# Fitting a minibinder to a YafO family toxin

How does a small protein grip a surface where greasy side chains lie among charged ones? It must cover the former without stranding the latter away from water. That is the problem posed by our target, a YafO family toxin from a type II toxin-antitoxin system of Comamonadaceae. Every structure and outcome here is a computed prediction, unverified by experiment.

Target sequence: MQVYVSKAFRRYASKEVQESLLVAFKWWKSSESREFESELFGKDSAFIKPKIDGKDYVLRHCHLIPLNDSEKLRIWYRDHRFKSRKVSDRILIYVQSGESFYLIDIVDDPGGHEIMRMTTKEGKSFMGQCAQEAHAFLNGTLELEPM

Starting binder, 94 residues: MRRRRLSVEEEAQLLLMLFREELYQRVKKAHSKGKLVSYDEVKRLMREYRSKFYRYFGSRFSEDEIEDMLAEGHADFRREVKRLNRAYERRRRR

In silico complex, binder last:
């Protein structure tokens, strides 16, 4: 399993925090049952749009453990303990090809869900950029930076 | 644009959550070998995490702030390991 990250992803946090996050992501993706066992990752699904090479459901997103909100964190941990689907306003956008993953960006409140709906010019542009990153990764034309 | 860098406080919070996830993985690995994770092992892991935390955050927070965060994290980790060990023992009893 190989995990690659975009330049945008690398701006999200310091190198040490990024490396630790990637270790957690690899562990999470190593088992189909890990959606309910990981405390860091929650709801995980594919976007219908944008299409990439004419295909729906290519970009994926997963919800991330909340930060700086004790009530949201309390709800997240409760849902985790009861094996309920964990949801948040912190979203990792990524794409998978075989055993390889490309982490494209993390969106957060305010406005993260609005961006992913692509109802505004800003949202359409952002999601279009994510699609271009995913397309380049899937077609082997992206210059990849190792972990 | 939604590409905000985490604040230093958010990075510290997230790193403690990442340590908690690693602790969970270590506990599951021990259980897969028929072993429990002892309180002494939690203390050893916390020393490793403390070293990493200071290496990265030592110039960004006061010592008192770092020790408060690590103490809260340690207490939380002890509770979680106790819970996981108990659950494991219940499943293995015959």

Every swap is in the binder, and each variant builds on the best design so far, the current lead.

## Helix 1 and the loop before it

Is binding preserved with R20Y and K28Y, both in helix 1? No, it is predicted to drop. Salt bridges to the target's E39 and E37 disappear, and Y28's new contact with target F36 apparently cannot replace that charge pairing.

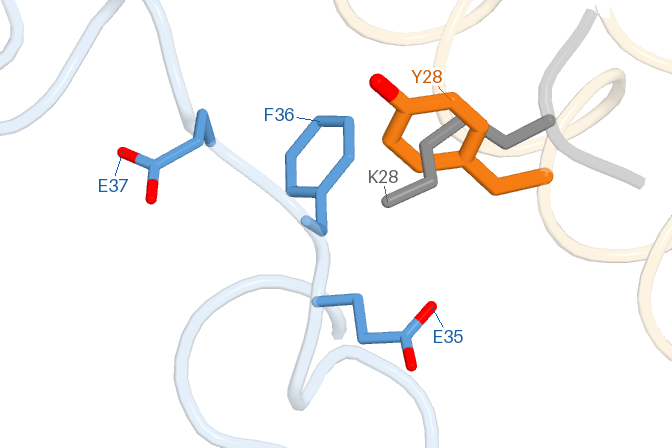
K28Y near target F36 and E37, with the old side chain gray, the new orange and target residues blue. Here and below, any dashes link polar atoms that lie close in one sampled model; the description keeps to bonds found in a majority of the models.

How does a variant with loop swaps R3I and L6R and helix swaps L14I and E21Y stack up? Far behind the lead in predicted binding. Originally, L6 makes a backbone hydrogen bond with target Y12, and E21 bonds to target S38 and E39. The variant cannot be placed reliably, so contacts cannot identify a culprit.

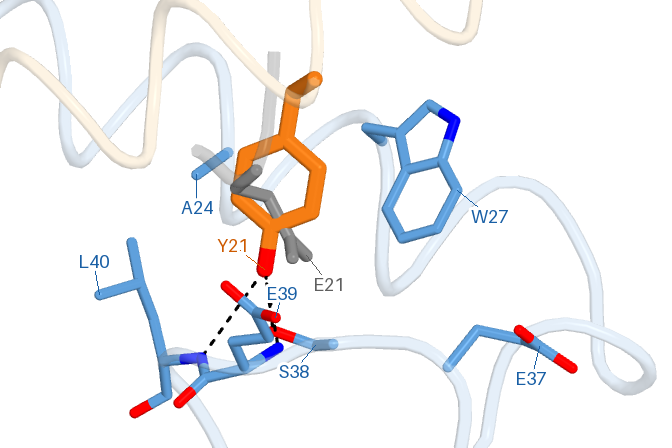
E21Y beside target W27, S38, E39 and L40.

What would you expect from L14I, L18I, E21D and Q25F, all in helix 1? Expect roughly unchanged binding, so the lead stays. I18 still meets target S20, L21 and L40, and the shorter D21 keeps the glutamate's hydrogen bonds. I14 shifts from target V17 to L67, while F25 spreads beyond target W27 without a net gain.

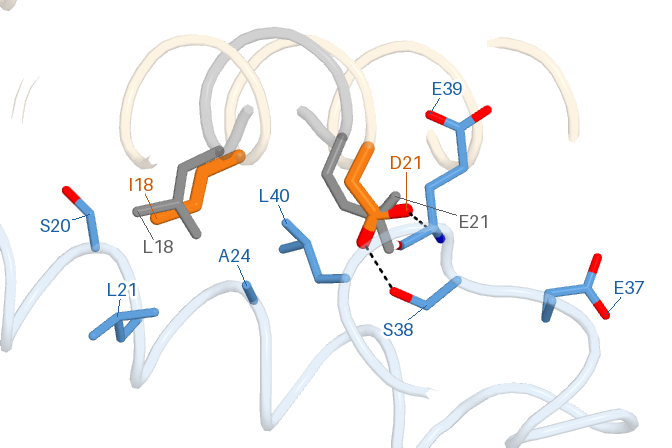
E21D and L18I beside target S20, L21, S38 and L40.

Do L14Y, M17T and R20V, with R83Y in helix 3, gain affinity? No, predicted affinity falls sharply. Y14 adds a hydrogen bond to target R90, but the short T17 loses target L67 and L73, and V20 cannot pair with target E39. Those losses may outweigh the addition.

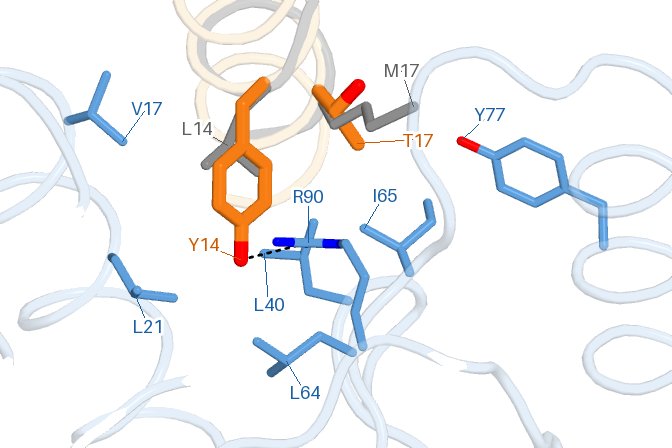
L14Y and M17T among target V17, L40, I65 and R90.

Which way does affinity move with R2Q in the loop and E10H in helix 1? In the prediction it stays about level, and neither swap is kept. Position 2 only grazes the target either way, and histidine takes over glutamate's hydrogen bond to target N68.

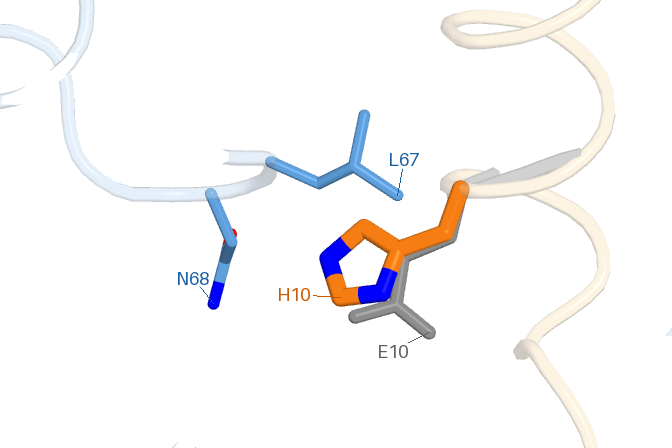
E10H beside target L67 and N68.

## Helices 1 and 2 at the hydrophobic patch

What are M17K, L18I and E21A, with Y56I in helix 2, likely to do? They enhance predicted binding, and this variant becomes the current lead. K17 keeps methionine's contacts with target I65, L67 and L73, plausibly through its long hydrocarbon stem. I18 and I56 keep their neighbors too, and binder K52 gains a hydrogen bond to target S20. A21 gives up hydrogen bonds but removes a negative charge beside target E39, which may help, though no swap is tested alone.

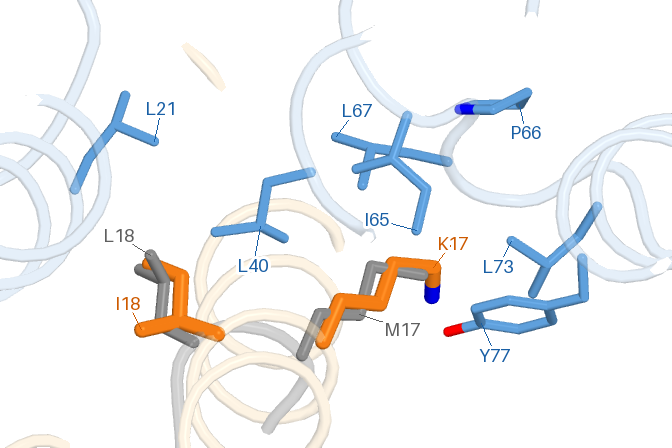
M17K and L18I among target L21, L40, I65, L67 and L73.

Is binding preserved with L14Q and R20Y, plus K52W and F57A in helix 2? No, it is predicted to be greatly reduced. The swaps replace a leucine lying against target V17 and L67, along with the partners of target E39 and S20. Any of these could matter, but the modelled complex is too uncertain to tell.

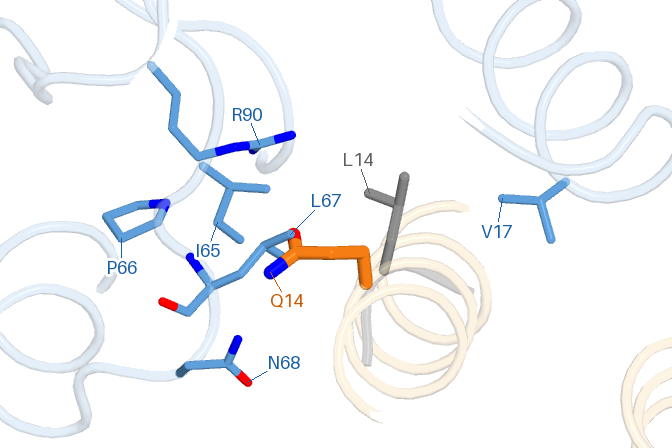
L14Q, overlaid on the earlier design's pose, near target V17, I65 and L67.

## The charged flanks

How do the loop swaps R3N and R4E compare with the current lead? Roughly level in predicted binding, so they are set aside. The salt bridge to target D108 goes, while N3 removes a positive charge near target R11 and makes a backbone hydrogen bond with target I106. These effects may cancel.

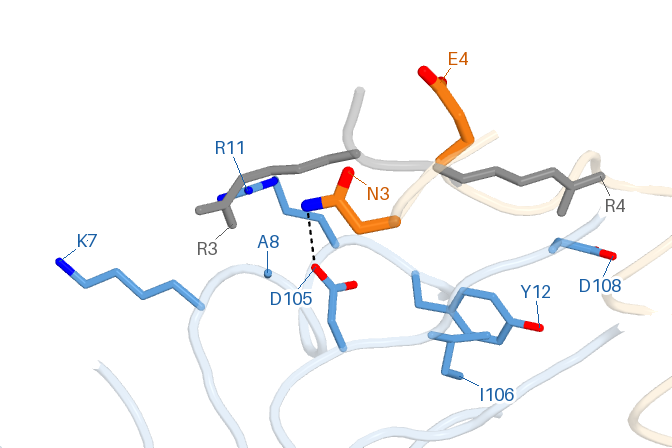
R3N and R4E near target R11, Y12, I106 and D108.

What would you expect from Q13D in helix 1 and E80L in helix 3? Expect stronger binding, probably, and both join the current lead. Where glutamine only skims target L67, D13 hydrogen-bonds to the backbone of target N68. L80 sacrifices a salt bridge with target R81 but removes another acid near target E39. Binder R20 also gains a hydrogen bond to target Y77, and the credit cannot be divided.

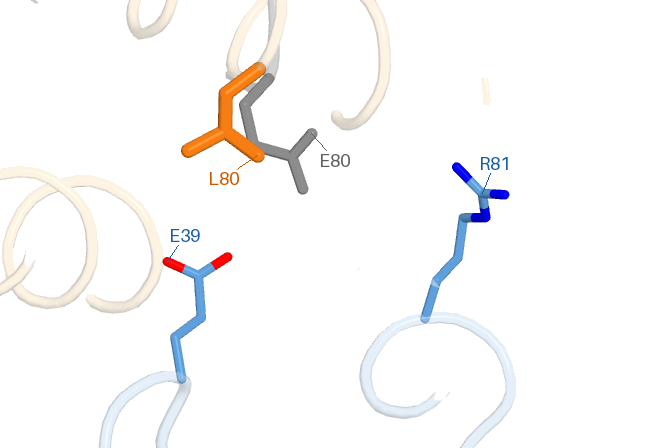
E80L beside target E39 and R81.

Do R2Q, E10D and I18F, with R55L in helix 2, raise affinity? No, they lower the computed affinity. D10 bonds to target N68, but the bulkier F18 reaches no new neighbors, and L55 cannot keep arginine's salt bridge to target E16. Binder R4 also loses its bridge to target D108, so lost charge pairing is a plausible cause.

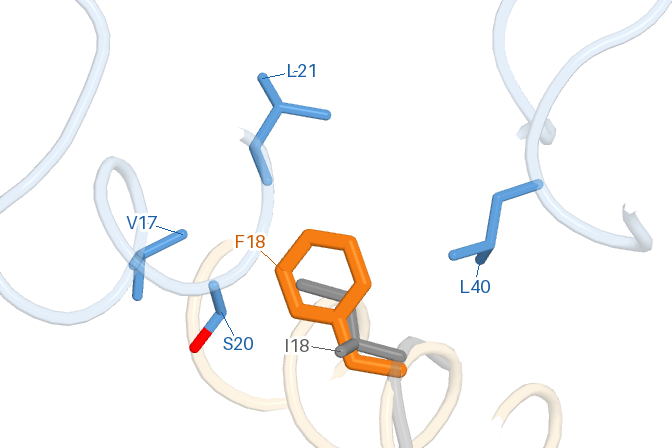
I18F among target V17, S20, L21 and L40.

Which way does affinity move with R4H and R20L? Downward, in the prediction. H4 still touches target D108, without the salt bridge. L20 has no polar group to offer target E39 or Y77, and both of those bonds vanish.

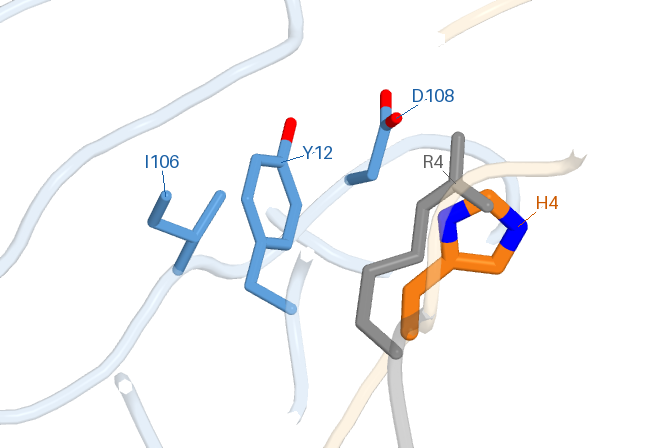
R4H near target Y12, I106 and D108.

What are R4G and R20H likely to do? Very little to predicted binding, and the lead stands. Glycine abandons target D108 altogether, while H20 hydrogen-bonds to target E39 and rests against Y77. This suggests that the previous variant suffers mainly from losing a polar partner for E39.

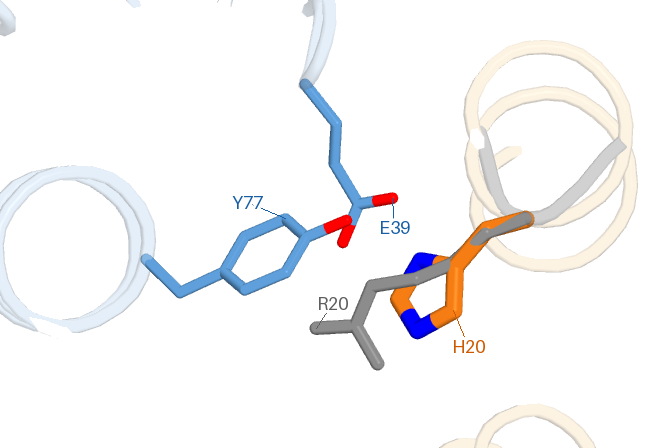
R20H beside target E39 and Y77.

## The target-facing side of helix 1

Is binding preserved with E11M and K17W? No, a large loss is predicted. Methionine cannot reproduce E11's hydrogen bonds to target S14, and tryptophan may be too broad for lysine's place against target I65, L67 and L73. With no dependable bound structure, both explanations remain guesses.

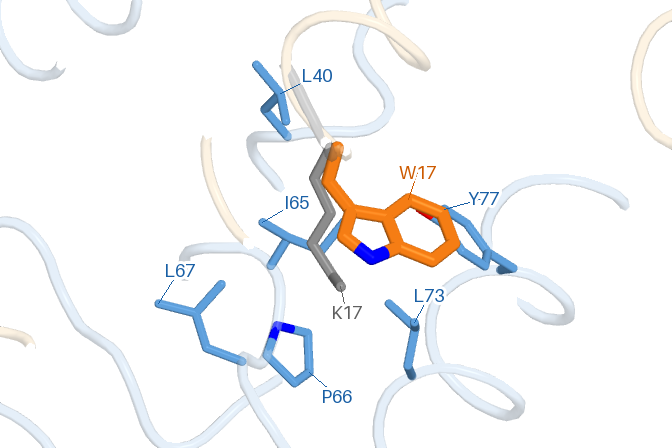
K17W, overlaid on the earlier design's pose, near target I65, L67 and L73.

How does the variant with K17Q, I18L, I56Y and S59D stack up? Far behind the current lead in modelled binding. L18 and Y56 restore starting residues with the same contacts, and D59 in helix 2 finds no lasting partner. Q17 loses target L67 and L73 and bonds to target Y77, which loses its bond to binder R20. Position 17 is therefore the likeliest suspect, though it is not isolated.

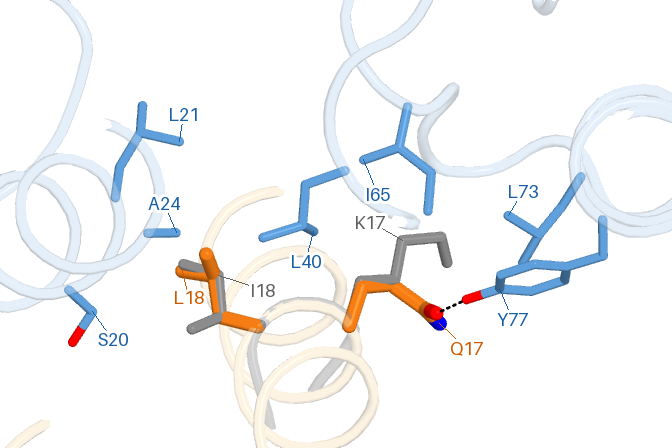
K17Q and I18L among target L21, I65, L73 and Y77.

What would you expect from R20H with S51R in helix 2? Expect about the same binding, with neither swap carried forward. Histidine again trades the salt bridge to target E39 for a hydrogen bond, and neither side chain at position 51 holds a stable contact.

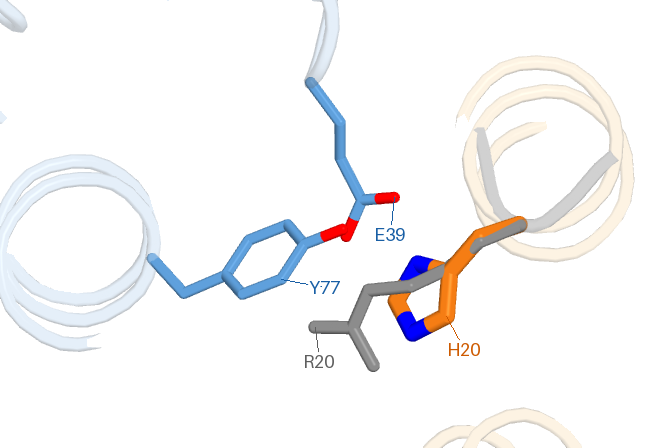
R20H with target E39 and Y77.

## The whole interface

The best design overall carries Q13D, M17K, L18I, E21A, Y56I and E80L, and is predicted to bind better than the start.

Final sequence: MRRRRLSVEEEADLLLKIFRAELYQRVKKAHSKGKLVSYDEVKRLMREYRSKFYRIFGSRFSEDEIEDMLAEGHADFRRLVKRLNRAYERRRRR

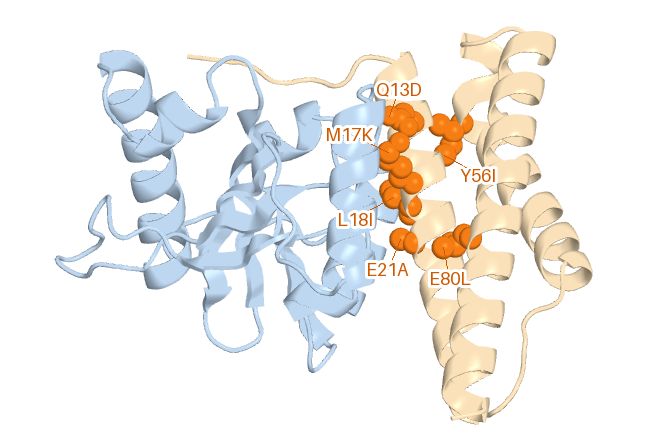
The final complex, with the target pale blue, the binder pale orange and side chains changed from the start as orange spheres.

So what does this target want? The predictions favor an aliphatic stripe along helix 1: leucine or isoleucine at binder positions 14 and 18, and a long, slender lysine or methionine at 17 that reaches target L67 and L73. Around it, the favored designs keep binder L6 against target Y12, binder E11 bonded to target S14, and binder R55, which pairs with target E16.

Near target E39, they favor a hydrogen-bond donor at binder position 20, arginine or histidine, and uncharged residues at 21 and 80, alongside an aspartate at 13 for target N68. Binder positions 2 to 4 appear more forgiving.

The predictions disfavor variants with tyrosine or glutamine at 14, threonine, glutamine or tryptophan at 17, or tyrosine, valine or leucine at 20. Because the swaps always come in groups, each of these preferences is an inference.